Interviewer: The target is an archaeal ribosomal protein eL8/eL30/eS12/Gadd45 domain-containing protein.

Target sequence: MSELDEALKEEKLIIGRDRTLKLLKNDKLKKIFIASNCDEDVREEIKKYAKISKVEVIELKIDNIELGAMCKKPFAISVLSY

Starting minibinder: GLSVPTLIALVRLYARAGDRRRLRRALRRLYRAAEREKLSPALLNEAYFVIFYYSNKYFPGPEDIFDPDAEDDDD

Folding the sequences together gives this model.
Amino acid sequence: MSELDEALKEEKLIIGRDRTLKLLKNDKLKKIFIASNCDEDVREEIKKYAKISKVEVIELKIDNIELGAMCKKPFAISVLSY
Amino acid sequence: GLSVPTLIALVRLYARAGDRRRLRRALRRLYRAAEREKLSPALLNEAYFVIFYYSNKYFPGPEDIFDPDAEDDDD
């Protein structure tokens, strides 16, 4: 079972850059997933704070459209965490 | 609150007007209404298509629009 498949079973999935960054600064996340076509500025900001908080960042090979579909959302997702 | 057909119309209107702030808000309201209300399959499919199309076309990070805890920017 892939790490992404395991994350998708979590009831407390965090969708989006803004919410992920807020939780990184205040709470401890387990992992962060970034879509392959995530905006470079967003990717670098996430990696910066994740390094400080010692949270693993997994860079996916699927794009944000497919990640959104895997989360069963009608919108693309670039950043997913839990 | 506004009906789903009205929210769909507002999304198209604000996109045409170039009003990104109101477009973002209309998309968020449309998504929340589509999730909360029991819509016909045809209307739900239309709402989800509108959400998908306009969020991806006009916003580089569209998922932040639909954050349940998101606050609107001032003014």

All structures and binding outcomes here come from computation, not experiment.

What happens when the binder's Phe66, in helix 4, goes to Val?

Designer: The edit is predicted to weaken binding, so Phe66 stays. Its ring rests against target Phe75, whereas the Val design cannot be placed reliably. Valine may be too small to replace that aromatic contact.

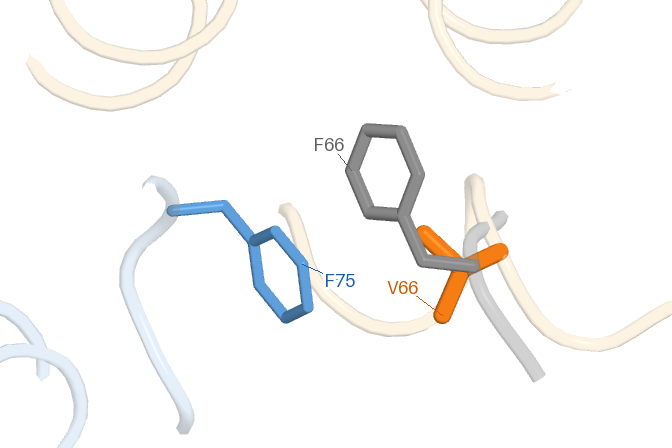
Phe66 to Val beside target Phe75, with the old side chain gray, the new one orange and target residues blue. Throughout, dashed lines are the polar contacts of just the one model drawn; the text follows the consensus of the predictions, so the two can differ.

Interviewer: What about Tyr31 to Trp, Phe66 to Arg and Asp67 to Thr together?

Designer: That design is expected to be a weaker binder and is dropped. In the baseline, Tyr31 in helix 2 hydrogen-bonds to target Lys73 and lies against Pro74 and Phe75. Binder Phe66 also meets Phe75, and loop residue Asp67 touches target Arg19. The new pose is uncertain, and no single edit can be blamed.

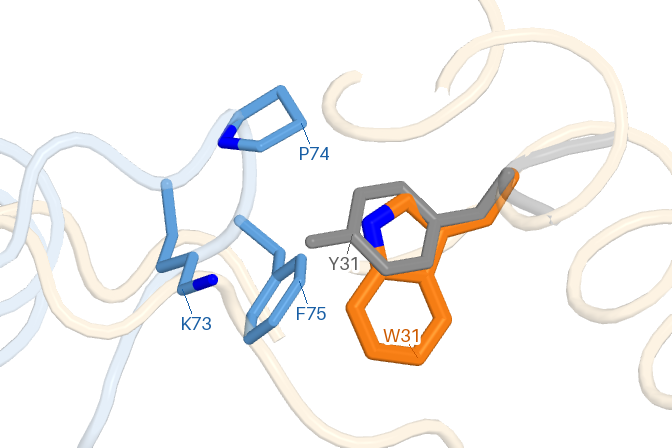
Tyr31 to Trp, overlaid on the baseline pose, with target Lys73, Pro74 and Phe75.

Interviewer: How does Gly61 to Gln fare?

Designer: It is predicted to strengthen binding and joins the baseline. Glycine in this loop makes no consistent target contact, while glutamine reaches target Val42, probably extending the interface.

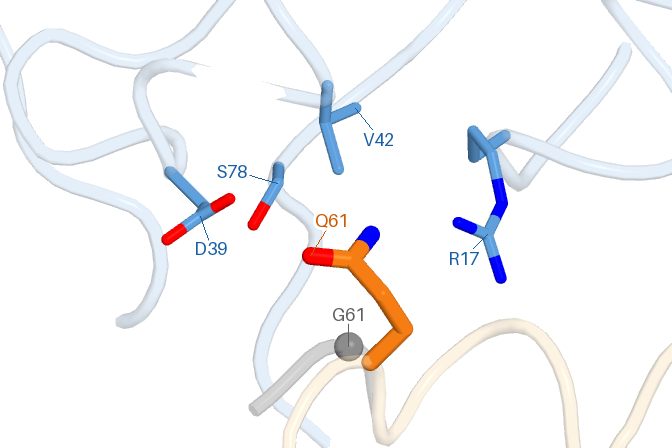
Gly61 to Gln with target Arg17, Asp39, Val42 and Ser78.

Interviewer: And Asn56 to Leu, in helix 3?

Designer: A stronger binder is expected, so Leu56 is carried forward. Asparagine only grazes target Ala76, but leucine settles against target Ile65. A nonpolar side chain likely suits that hydrophobic neighbor better than an amide does.

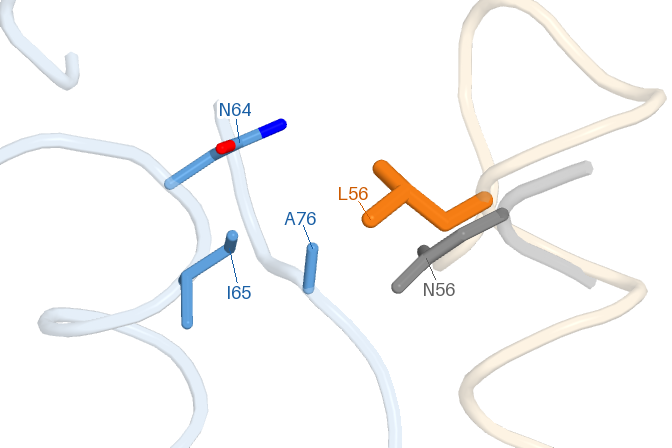
Asn56 to Leu with target Asn64, Ile65 and Ala76.

Interviewer: What does Tyr48 to Arg do in the same helix?

Designer: It is predicted to strengthen binding greatly, making a new baseline. Both side chains lie against target Pro74. Elsewhere, binder Ile51 gains contact with target Phe75, and binder Asp67 nears the like-charged target Asp18. Binder Phe52 loses its packing against Pro74, and binder Asp69 its salt bridge to target Arg19. These mixed shifts do not explain so large a gain.

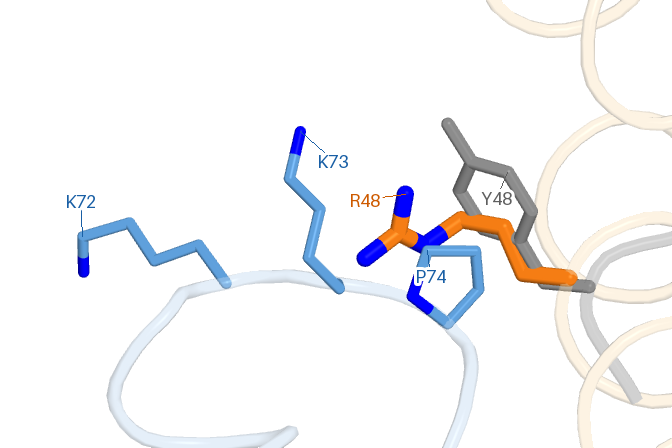
Tyr48 to Arg with target Lys72, Lys73 and Pro74.

Interviewer: Suppose Tyr31 to Ile, Leu56 to Tyr and Gln61 to Trp are combined?

Designer: The result is expected to be a much weaker binder, and the baseline stands. No dependable pose emerges. The edits replace the residues meeting target Lys73 through Phe75, Ile65 and Val42, respectively, so their effects cannot be separated.

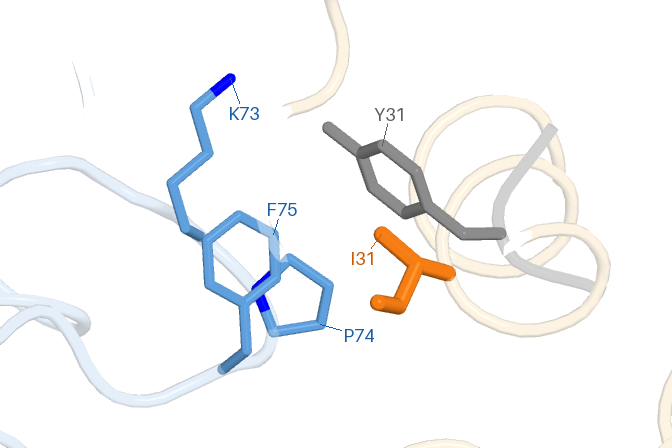
Tyr31 to Ile with target Lys73, Pro74 and Phe75.

Interviewer: What comes of Glu63 to Ala, in helix 4?

Designer: Predicted binding is about the same, so the baseline is unchanged. Glutamate contacts target Ile15, Gly16, Phe75, Ile77 and Ser78, and hydrogen-bonds to the backbone of Ser78 and Val79. Alanine keeps only Phe75 and Ile77. Meanwhile, binder Gln61 picks up target Arg17, and binder Asp67 no longer sits near target Asp18. Perhaps glutamate's hydrogen bonds only just repay the cost of burying its charge.

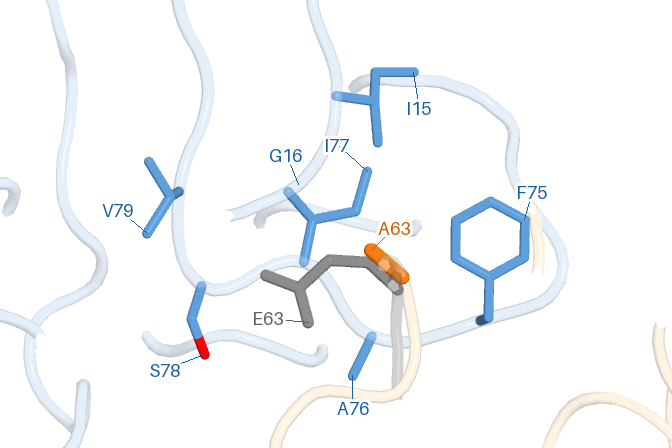
Glu63 to Ala with target Ile15, Gly16 and Phe75 through Val79.

Interviewer: And Ile51 to Val, in helix 3?

Designer: This edit is predicted to weaken binding sharply and is left out. Isoleucine touches target Pro74 and Phe75, while valine reaches only Pro74. Binder Phe52 regains its packing against Pro74, but the missing methyl group may leave this hydrophobic patch less snugly filled.

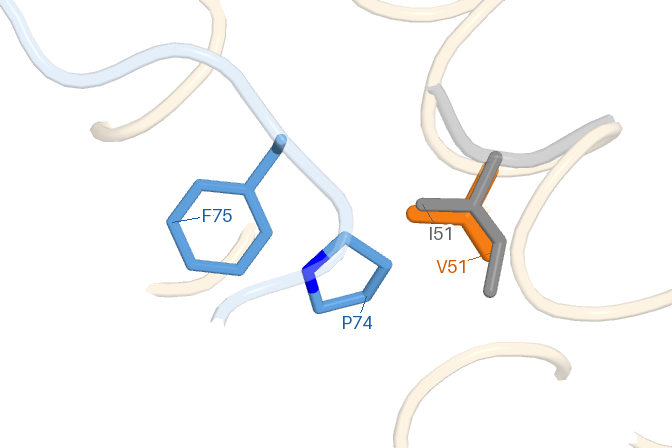
Ile51 to Val with target Pro74 and Phe75.

Interviewer: How about Glu37 to Met, Tyr53 to Arg and Glu63 to Ala in one design?

Designer: It is expected to be a stronger binder, and all three edits enter the baseline. Neither loop position 37 nor position 53 in helix 3 contacts the target steadily, before or after. Ala63 again keeps only target Phe75 and Ile77. Binder Asp67 trades its closeness to target Asp18 for a salt bridge with Lys22, while binder Ile51 loses Phe75. Better charge pairing may help, but no one edit earns the credit, and Ala63 alone makes little difference.

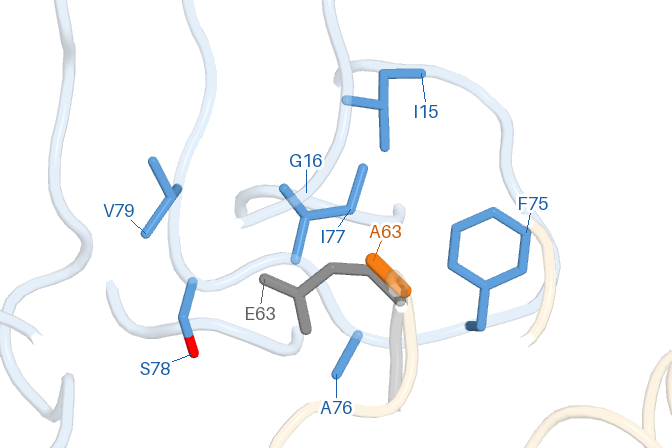
Glu63 to Ala in the combined design, with target Ile15, Gly16 and Phe75 through Val79.

Interviewer: What is the effect of Leu56 to Val?

Designer: Binding is predicted to weaken, so leucine stays. Valine gives up the contact with target Ile65 and merely brushes Ala76. Being nonpolar seems insufficient here without the reach.

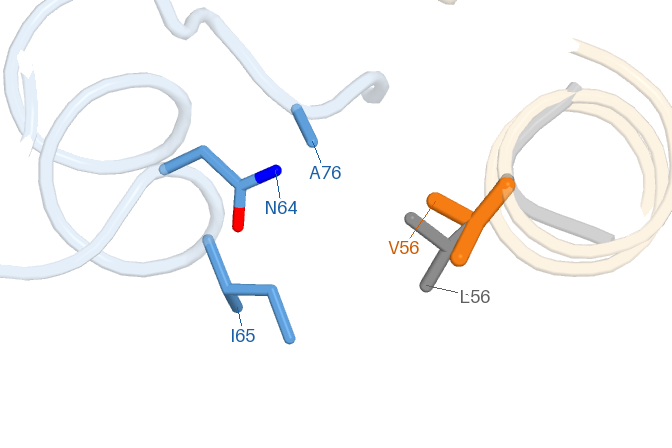
Leu56 to Val with target Asn64, Ile65 and Ala76.

Interviewer: And Ala63 to Gly?

Designer: A far weaker binder is expected, and alanine is retained. Its packing against target Phe75 and Ile77 gives way to glancing contacts with Ile15, Gly16, Phe75 and Ala76. The salt bridge to target Lys22 goes too, although binder Phe52 regains packing with target Pro74 and binder Asp69 pairs with target Arg19. Alanine's methyl probably both fills space and steadies helix 4.

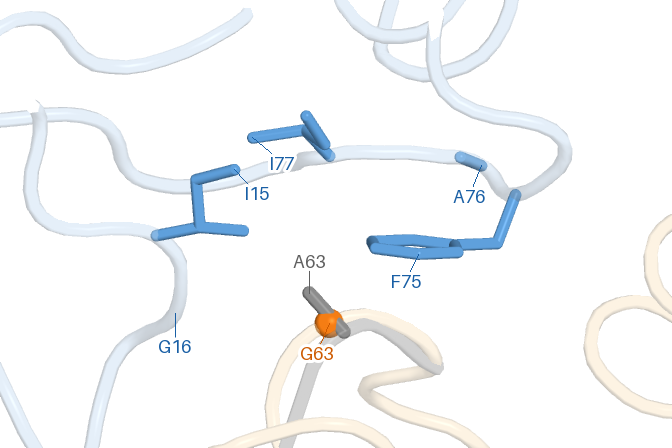
Ala63 to Gly with target Ile15, Gly16 and Phe75 through Ile77.

Interviewer: Where does Tyr31 to Asp lead?

Designer: It is predicted to weaken binding severely and is not kept. With aspartate, the binder has no trustworthy placement. Tyrosine hydrogen-bonds to target Lys73 while covering Pro74 and Phe75, and a short, charged side chain presumably cannot cover those rings.

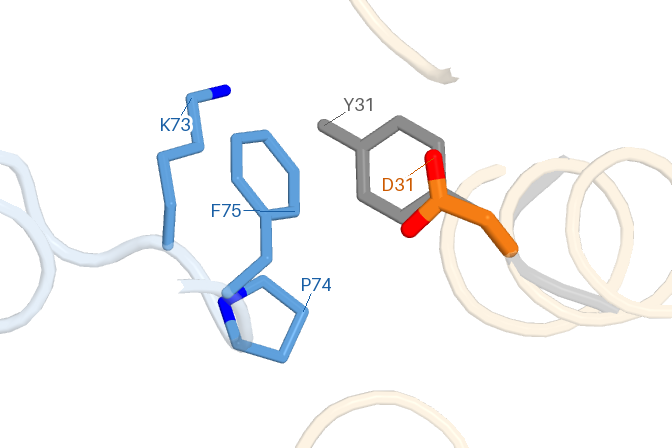
Tyr31 to Asp, overlaid on the baseline pose, with target Lys73, Pro74 and Phe75.

Interviewer: What about Leu56 to Lys?

Designer: That is expected to give a weaker binder, so the baseline holds. Like leucine, lysine lies against target Ile65, but binder Asp67 loses its salt bridge to target Lys22. Lysine has the reach, yet its charged tip may suit this hydrophobic spot less well.

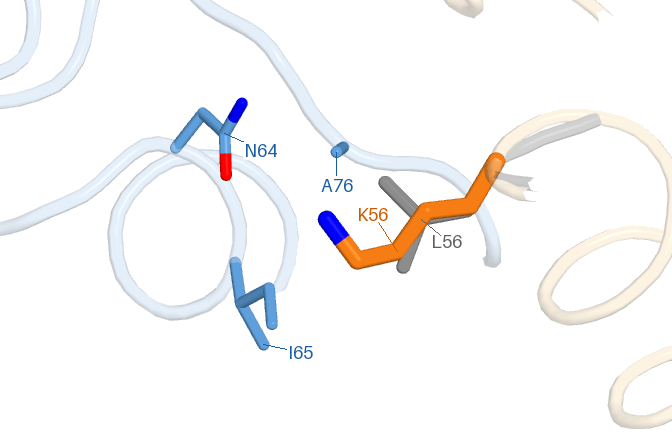
Leu56 to Lys with target Asn64, Ile65 and Ala76.

Interviewer: How does the binder respond to Asp64 to Glu, in helix 4?

Designer: The edit is predicted to weaken binding, and Asp64 remains. Both residues hydrogen-bond to the backbone of target Arg17 and Asp18 and touch Asp18 despite its like charge. Glutamate adds packing against Gly16 and Arg17 but loses the Arg17 salt bridge. Binder Asp67 also loses target Lys22 and nears Asp18. Binder Gln61 gains a hydrogen bond to target Asp39, and binder Asp69 a salt bridge to target Arg19, apparently without compensating. The shorter acid seems to place its charge better.

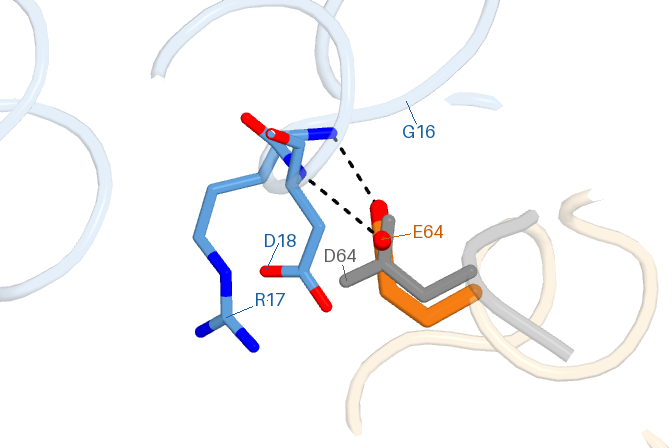
Asp64 to Glu with target Gly16, Arg17 and Asp18.

Interviewer: And Phe66 to Tyr?

Designer: Expected binding hardly moves, and the baseline keeps phenylalanine. Either ring rests on target Phe75, suggesting that the ring is what matters. Other contacts trade off: binder Phe52 gains packing with target Pro74 and binder Asp69 pairs with target Arg19, while the salt bridge to target Lys22 and a hydrogen bond from binder Arg48 to the target's Lys72 backbone disappear.

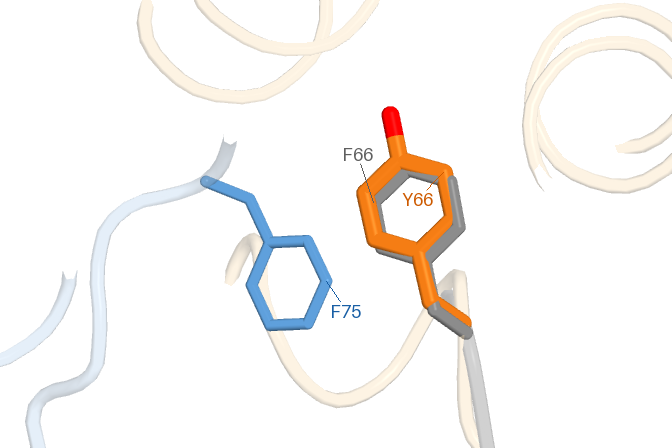
Phe66 to Tyr with target Phe75.

Interviewer: What does Gln61 to Asn do?

Designer: It is predicted to weaken binding markedly, so glutamine stays. In this baseline Gln61 leans on target Arg17, whereas asparagine only skims Arg17 and Val42. Binder Asp67 again loses target Lys22. The amide is the same, so the shorter reach is the likely cause.

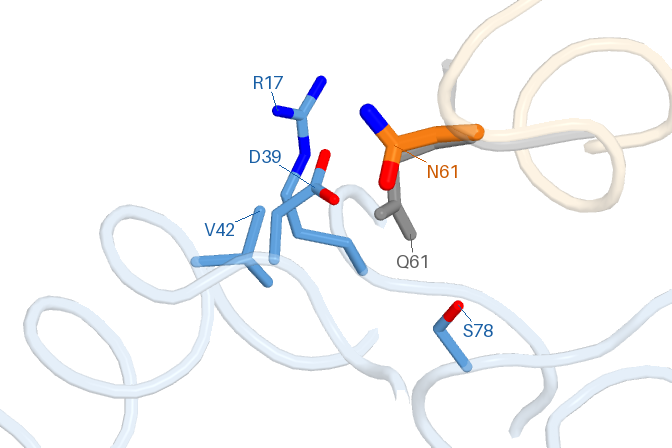
Gln61 to Asn with target Arg17, Asp39, Val42 and Ser78.

Interviewer: How about Asp67 to Lys?

Designer: This design is expected to be a much weaker binder and is set aside. Asp67 touches target Arg19 and forms salt bridges with Arg19 and Lys22, while the Lys design has no reliable pose. Reversing the charge probably turns attraction into repulsion.

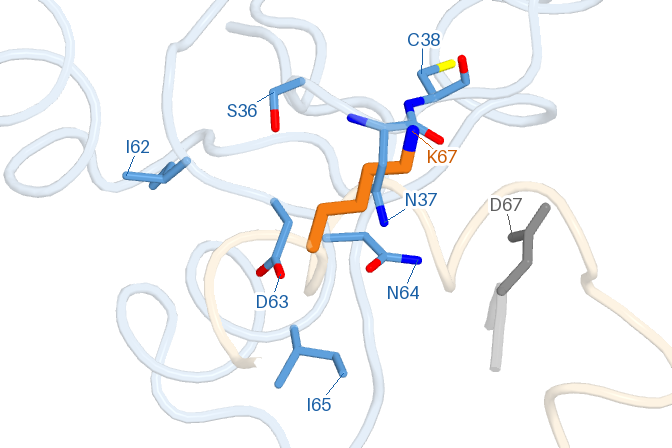
Asp67 to Lys, overlaid on the baseline pose, with target Ser36 through Cys38 and Ile62 through Ile65.

Interviewer: Which design comes out best overall?

Designer: The one carrying Glu37 to Met, Tyr48 to Arg, Tyr53 to Arg, Asn56 to Leu, Gly61 to Gln and Glu63 to Ala. It is expected to be a far stronger binder than the start, and its interface is modelled with confidence.

Its sequence: GLSVPTLIALVRLYARAGDRRRLRRALRRLYRAAERMKLSPALLNEARFVIFRYSLKYFPQPADIFDPDAEDDDD

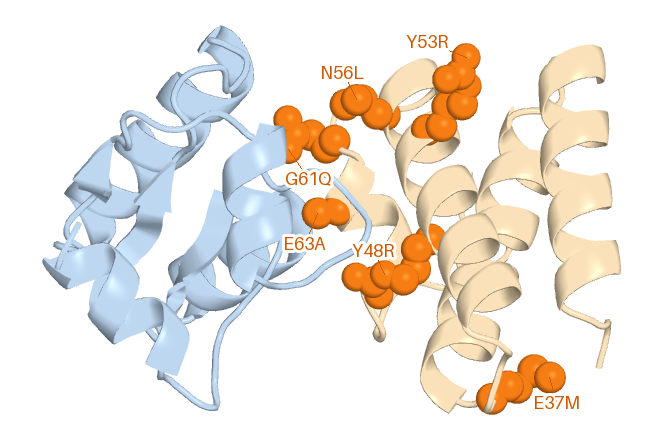
The whole final complex, with the target pale blue, the binder pale orange and side chains that differ from the start as orange spheres.

Interviewer: So what does this target want from a binder?

Designer: The predictions favor close packing around the target loop containing Pro74 and Phe75. On the binder, that means Tyr31, Ile51, an aromatic ring at 66 and Arg rather than Tyr at 48, with Phe52 supplying a backbone hydrogen bond. Alanine is enough at 63.

They also favor side chains with sufficient reach: nonpolar Leu56 against target Ile65, and Gln61 against target Arg17. The target's basic residues call for acids, with binder Asp64 facing Arg17 and binder Asp67 facing Arg19 and Lys22.

The edits to avoid, by these predictions, are shrinking to Val at 51, 56 or 66, Asn at 61 or Gly at 63, putting Asp at 31 or Lys at 56, lengthening the acid at 64, and reversing the charge at 67.